A binder for this site had to suit two kinds of surface at once: a cluster of aromatic and aliphatic side chains, many of them on helices, and neighbouring loops where prolines alternate with polar groups. Covering the first excludes water from greasy surfaces, but any polar group buried along the way needs a new hydrogen-bond partner. The target was a bacterial Activator of Hsp90 ATPase homologue 1/2-like C-terminal domain-containing protein, possibly just one domain of it. All structures and effects on binding described here came from a prediction model, with no laboratory testing.

Target sequence: MWKAWTTERGIRSFFSPDCRVDFKVDGRFEIFFDTSAPEGLQGSEGMRILAMERERMFSFTWNAPPDNPAIRSQRTFVNVHLFPLSGTRTRLLFRNIGYGQGDEWRRALQYFKNAWGNVVLPRLMYYLENGQYDWENPPDLLDYRLYRAER

Starting nanobody sequence: QVQLVESGGGSAQPGGSLRLSCAVSGSTLRIVKMGWFRQAPGKQRELVARIYRKGGKTNYADSVKGRFTISRDNGWNTVYLQSNSLKPEDSAVYYCNVVKEGGWFRILTNYWGQGTQVTVSS

Here is the predicted structure of the unmutated complex.
Amino acid sequence: MWKAWTTERGIRSFFSPDCRVDFKVDGRFEIFFDTSAPEGLQGSEGMRILAMERERMFSFTWNAPPDNPAIRSQRTFVNVHLFPLSGTRTRLLFRNIGYGQGDEWRRALQYFKNAWGNVVLPRLMYYLENGQYDWENPPDLLDYRLYRAER
Amino acid sequence: QVQLVESGGGSAQPGGSLRLSCAVSGSTLRIVKMGWFRQAPGKQRELVARIYRKGGKTNYADSVKGRFTISRDNGWNTVYLQSNSLKPEDSAVYYCNVVKEGGWFRILTNYWGQGTQVTVSS
Repeated sequence: MWKAWTTERGIRSFFSPDCRVDFKVDGRFEIFFDTSAPEGLQGSEGMRILAMERERMFSFTWNAPPDNPAIRSQRTFVNVHLFPLSGTRTRLLFRNIGYGQGDEWRRALQYFKNAWGNVVLPRLMYYLENGQYDWENPPDLLDYRLYRAER
Repeated sequence: QVQLVESGGGSAQPGGSLRLSCAVSGSTLRIVKMGWFRQAPGKQRELVARIYRKGGKTNYADSVKGRFTISRDNGWNTVYLQSNSLKPEDSAVYYCNVVKEGGWFRILTNYWGQGTQVTVSS
């Protein structure tokens, strides 16, 4: 679990195949989702690692996609806490915090709840159980989803 | 957005064949896989067959292996299900499914058709 979050190979295996990360406090934490867009509009440009406690805690800032420019100019943050349960099991506590108020922020919260709970964290769980996530032939992740959307 | 229109359903005798087609209208950009699902009355929707864009990999439910074949045209505008050696337990509503990848977080979006009935008489 720790290496998935704190190595370039790990990040590229579940978060995005494209990233620019410097694994230290105040290091860059830039995850790219659209490399064909102009620089600054490709992903989490300008986001940073806030804290690292080896095998226990990893924290970084986060921003919204470019199609929500009011929220994108602001920051939330993510805390990843790891609790060893046994020799082979670890509990993950994931929190995305720092949301403001109002309709724009409520829509952003709903968007990120789906993105983290139904996309990114499911890919992490898949990676840990099955190995490298296939970005070209993605597997079905329905069994790993944390939230269900009406079909 | 894409829209999906199934055709080729209907009635068949045991041992017979049907060819299901699904026309994909709209952009086929970023489609990563297509497939067929089915749902019989009182049962949950289940995967029947899937074909991936990259490498042409296919997956089949155990209950249809060797009898059903999924294929597609070169432009990914149509996906087919050739259903041979039909059995009464193959009776269900068959749904076309297209999955697109894109946007922030590389989200997978599922698109579904309205379904076409396949009935295999006993």

Residues are numbered sequentially along each chain, without an antibody numbering scheme. At the start, the nanobody's CDR3 loop laid Trp104 against target Phe33, Gln42, Gly43, Pro65 and Pro66, and set Phe105 among the aromatics. Its CDR1 and CDR2 loops met the target loop from Glu136 to Pro138. Each variant was made from the best design so far and compared with it.

The first variant changed lysine 33 to serine in CDR1 and tyrosine 52 to leucine in CDR2. The modelled interface deteriorated. Lys33 had hydrogen-bonded to the backbone of target Pro138, and Tyr52 had rested on target Asn137. Serine may have been too short to replace the lysine, but the variant had no reliable pose, and neither mutation could be blamed separately.

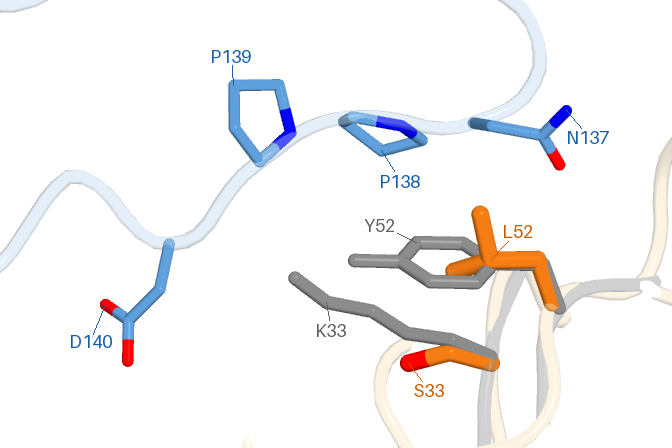
Lysine 33 to serine and tyrosine 52 to leucine, laid onto the earlier pose near target Asn137 and Pro138, with old side chains gray, new ones orange and target residues blue. Here and below, any dashes link polar atoms that lie close in one sampled model; only those that persist from model to model count as bonds in the text.

Changing tryptophan 104 to alanine also made the modelled interface deteriorate. A methyl group could hardly span the target surface from Phe33 to Pro66 as the indole had, a likely explanation, although the model could not place the variant with confidence.

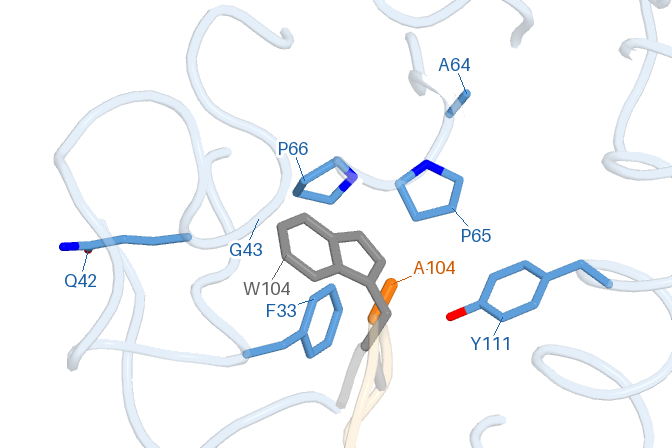
Tryptophan 104 to alanine, with target Phe33, Gly43, Pro65 and Pro66.

With phenylalanine 105 changed to tyrosine, the modelled interface held about level. Phe105 had lain against target Phe15, Phe33, Trp62, Tyr111, Phe112, Ala115, Trp116 and Val120. Tyrosine retained the ring, but an uncertain pose left the fate of its hydroxyl unknown, and the mutation was not kept.

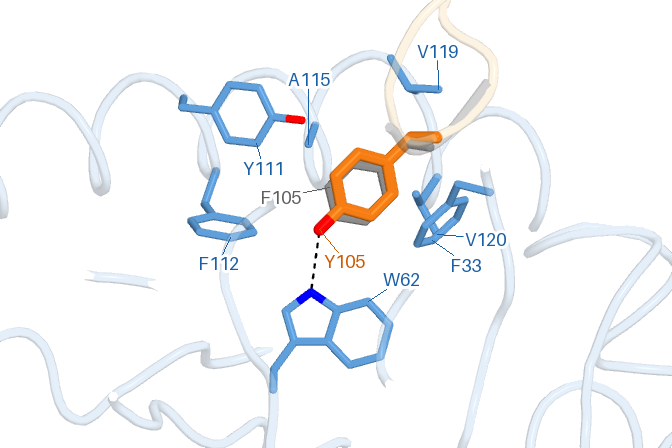
Phenylalanine 105 to tyrosine, with target Phe33, Trp62, Tyr111 and Phe112.

Mutating arginine 50 to aspartate in CDR2 left the modelled interface essentially unchanged. Neither side chain touched the target consistently. Binder Tyr52 gained packing and a hydrogen bond to the backbone at target Pro138, without evident benefit, so the starting design stood.

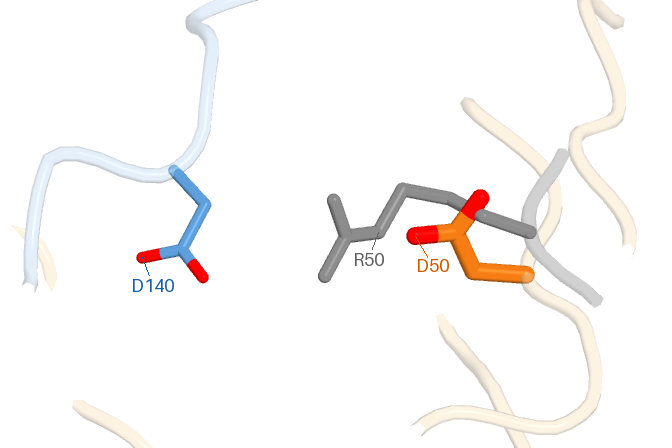
Arginine 50 to aspartate, with target Asp140.

The next variant combined arginine 50 to glutamine with glutamate 101 to glutamine in CDR3, and the modelled interface improved. Position 50 still had no lasting contact, whereas Gln101 now grazed target Tyr133, Trp135 and Pro138. A neutral amide may have been easier to accommodate there than a carboxylate, though neither mutation was tested alone. Binder Tyr52 again reached target Pro138. This became the best design so far.

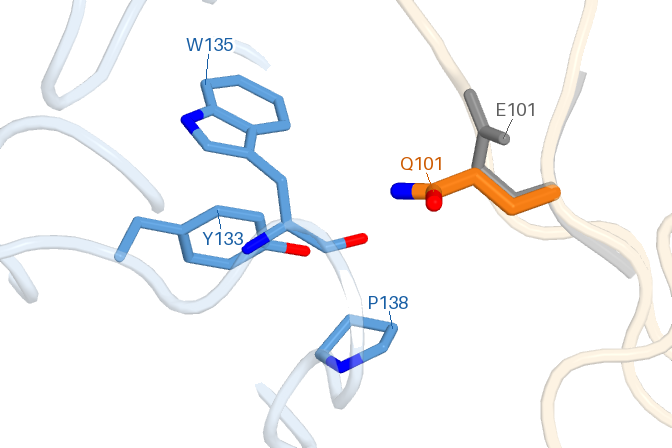
Glutamate 101 to glutamine, with target Tyr133, Trp135 and Pro138.

Replacing glutamine 101 with isoleucine made little difference to the modelled interface. Isoleucine packed against target Trp135, while binder Tyr52 lost its contacts with target Pro138. The position seemed to tolerate either uncharged side chain, and glutamine stayed.

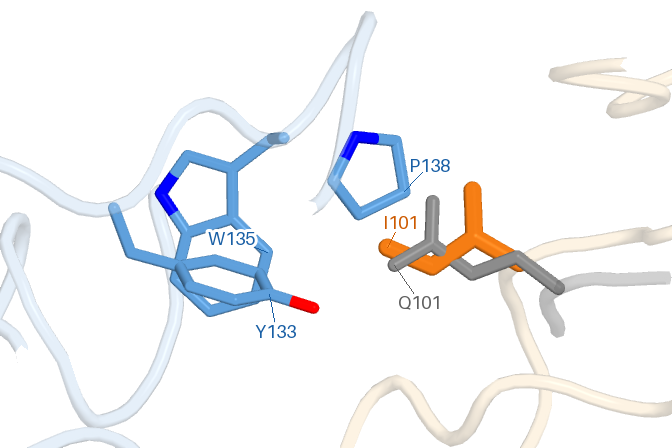
Glutamine 101 to isoleucine, with target Tyr133, Trp135 and Pro138.

When tryptophan 104 was changed to methionine, the modelled interface deteriorated sharply. No dependable pose emerged. Methionine is hydrophobic but flexible, and probably could not reproduce the flat face that tryptophan had offered target Gly43, Pro65 and Pro66.

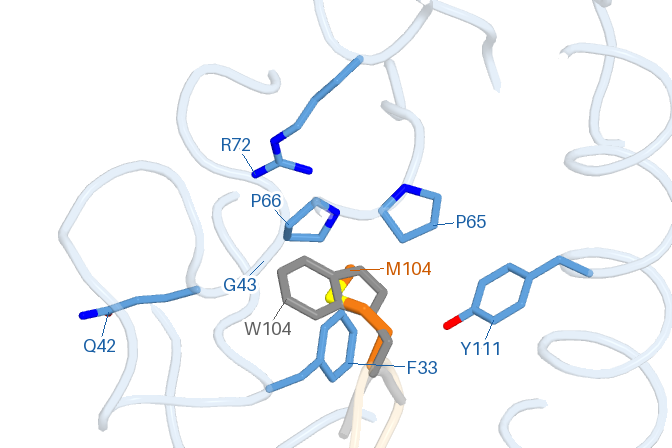
Tryptophan 104 to methionine, with target Phe33, Gly43, Pro65 and Pro66.

Changing arginine 106 to histidine in CDR3 improved the modelled interface. Arginine had packed against target Pro17 and Trp135 and formed a salt bridge with Asp18. Histidine gave up the bridge but kept both packing partners, added target Ser16 and Phe33, and hydrogen-bonded to Ser16. A compact polar ring apparently suited this partly aromatic spot better than a long charged chain, and it was carried forward.

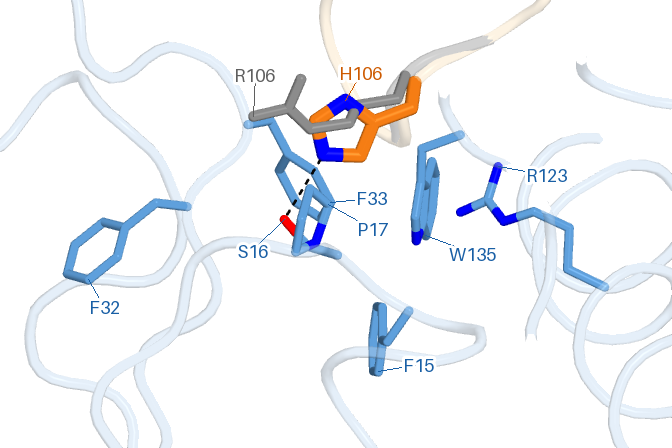
Arginine 106 to histidine, with target Ser16, Pro17, Phe33 and Trp135.

Tyrosine 52 to lysine, glutamine 101 to phenylalanine and phenylalanine 105 to arginine were then introduced together. The modelled interface deteriorated greatly, leaving no trustworthy pose. Burying arginine's charge among the target's aromatics was a plausible cause. However, the variant also removed the hydrogen bond that Gln101 by then made to target Tyr133, and replaced the ring lying on target Asn137.

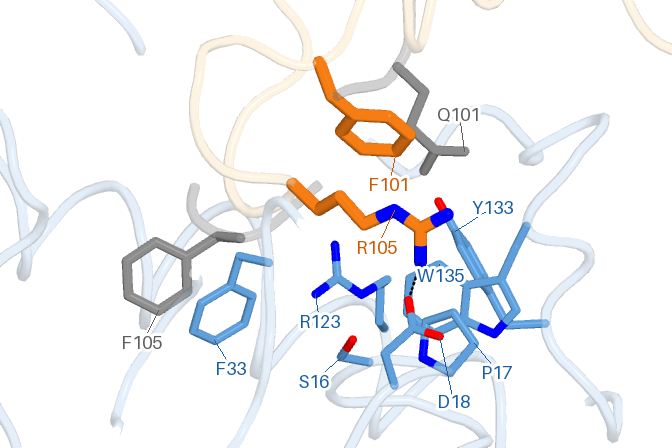
Phenylalanine 105 to arginine and glutamine 101 to phenylalanine, with target Phe33, Arg123, Tyr133 and Trp135.

Pairing tyrosine 52 to aspartate with glycine 103 to glutamate likewise caused a severe deterioration of the modelled interface. Aspartate brought negative charge near target Glu136, and glutamate added charge and bulk where the CDR3 glycine had just brushed target Phe33. Either could have mattered, and the pose was too uncertain to tell.

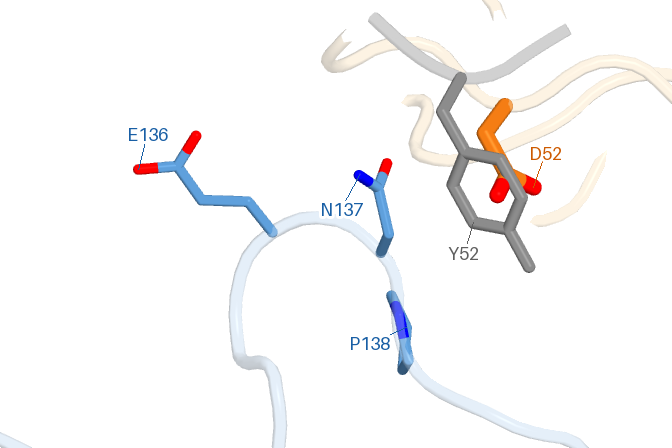
Tyrosine 52 to aspartate, with target Glu136, Asn137 and Pro138.

On changing phenylalanine 105 to glutamine, the modelled interface deteriorated. Glutamine occupied the same pocket, hydrogen-bonded to target Trp62 and preserved the backbone bond to target Arg123, but lost contact with target Phe15 and Tyr111. Binder Trp104 picked up Tyr111, while Gln101 lost its bond to target Tyr133 and His106 left target Pro17. In this setting, the new bonds seemingly did not repay the losses.

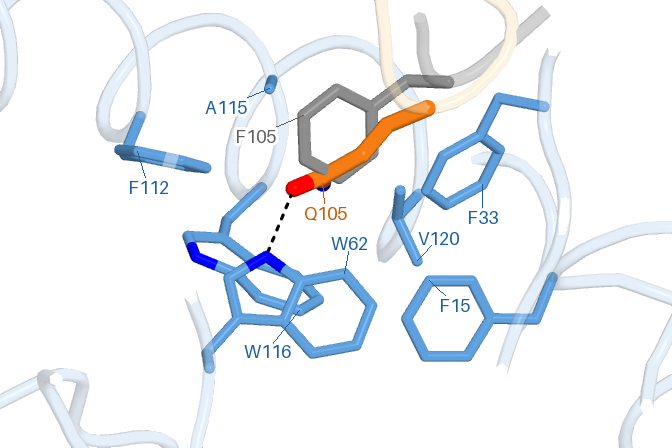
Phenylalanine 105 to glutamine, with target Phe15, Trp62, Phe112 and Trp116.

A variant carrying lysine 54 to alanine in CDR2 and tryptophan 104 to phenylalanine also showed deterioration of the modelled interface. Phenylalanine touched the same target residues as tryptophan. Alanine met target Pro139 but could not make the salt bridge that Lys54 had formed with target Glu136, and binder Tyr52 and Leu108 slipped off target Asn137 and Pro138. This suggested a looser hold on that loop, although the smaller ring may have contributed.

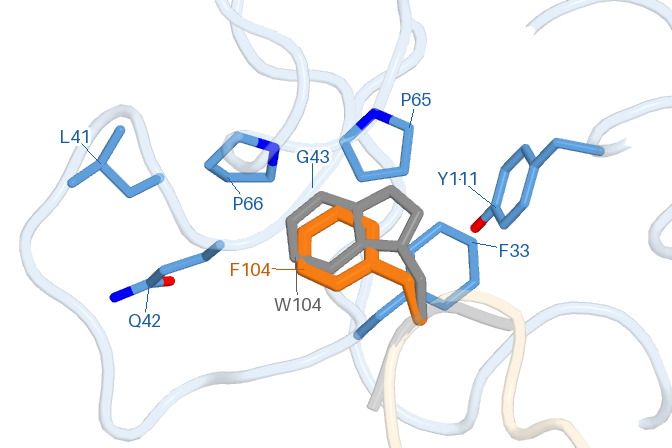
Tryptophan 104 to phenylalanine, with target Phe33, Gln42, Pro65 and Pro66.

Tyrosine 52 to isoleucine improved the modelled interface and was retained. Isoleucine still packed on target Asn137, and binder Lys33 gained a hydrogen bond to that residue. The smaller side chain may have given the lysine room. The similar leucine had been tried only with Lys33 removed.

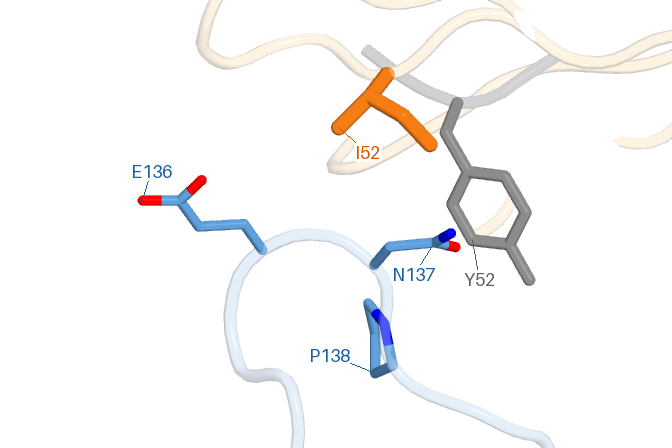
Tyrosine 52 to isoleucine, with target Glu136, Asn137 and Pro138.

Next came lysine 54 to histidine, isoleucine 107 to proline and leucine 108 to isoleucine. The modelled interface deteriorated steeply, and the binder could not be confidently positioned. The mutations disturbed the salt bridge to target Glu136 and the CDR3 residues resting on target Val119 and Pro138. Proline might also have distorted the CDR3 backbone, but the effects could not be separated.

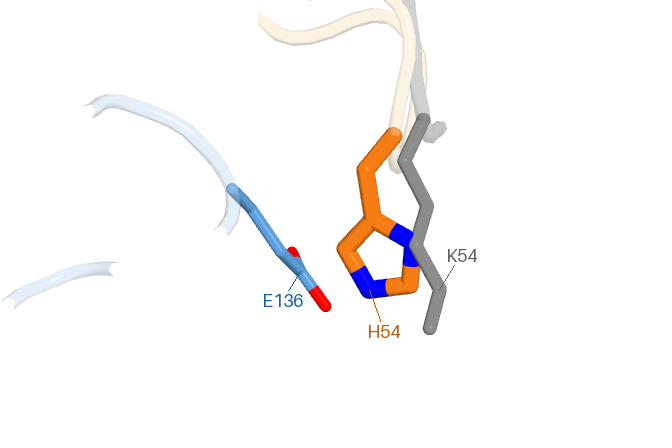
Lysine 54 to histidine, laid onto the earlier pose beside target Glu136.

With lysine 100 to glutamate, tryptophan 104 to tyrosine and phenylalanine 105 to glutamine, all in CDR3, the modelled interface improved. Position 100 had no stable target contact before or after. Tyr104 left target Gln42 but extended its packing to Trp62, Asn63, Ala64, Tyr111 and Phe112. It hydrogen-bonded to target Asn63 and Arg72 and to the backbones of Gly43 and Ser44, while its own backbone bonded to Tyr111.

Gln105 again bonded to target Trp62, this time keeping Phe15. Binder Ile107 gained target Tyr111 and Ala115, and Gln101 bonded to the backbone of target Trp135, though His106 lost target Pro17. Since glutamine 105 alone had been unfavorable, its value probably depended on its neighbours, perhaps by leaving space for tyrosine. No variant isolated that effect, and all three mutations were kept.

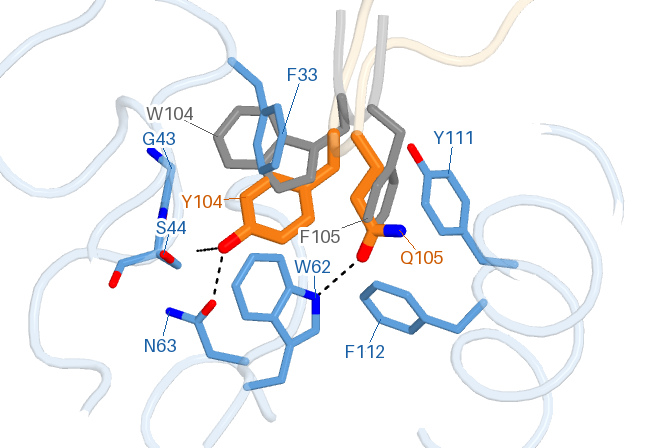
Tryptophan 104 to tyrosine and phenylalanine 105 to glutamine, with target Gly43, Ser44, Trp62, Asn63 and Tyr111.

This was the best design overall, carrying Gln50, Ile52, Glu100, Gln101, Tyr104, Gln105 and His106. Its modelled interface was greatly improved over the start, although predicted with only moderate confidence.

Final nanobody sequence: QVQLVESGGGSAQPGGSLRLSCAVSGSTLRIVKMGWFRQAPGKQRELVAQIIRKGGKTNYADSVKGRFTISRDNGWNTVYLQSNSLKPEDSAVYYCNVVEQGGYQHILTNYWGQGTQVTVSS

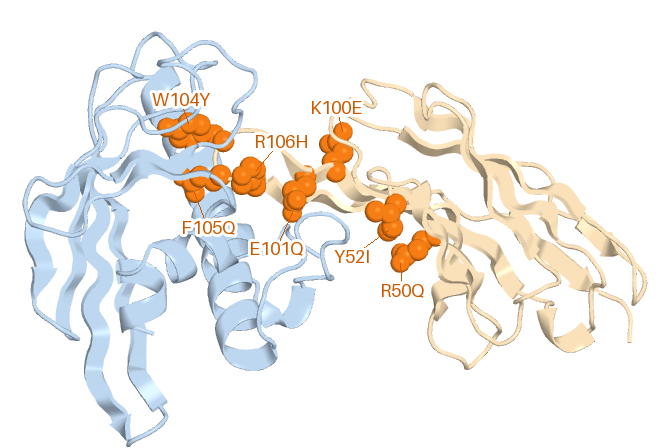
The final complex, with the target pale blue, the binder pale orange and side chains that differ from the start as orange spheres.

For this target, the predictions favored an interface centred on binder positions 104 to 106. Position 104 called for an aromatic ring against target Pro65 and Pro66, with tyrosine also supplying hydrogen bonds. The aromatic pocket accepted phenylalanine at 105, or glutamine in the company of Tyr104 and Glu100, and histidine at 106 suited target Ser16 and Trp135. Around this core, the preferred design had aliphatic side chains at 107 and 108, an uncharged residue at 101, and isoleucine at 52 with lysines at 33 and 54 holding the target loop from Glu136 to Pro138. The predictions disfavored alanine or methionine at 104 and glutamine introduced alone at 105. Less certainly, because these came only in combinations, they argued against charge at 52, 103 or 105, proline at 107, and loss of either of those lysines.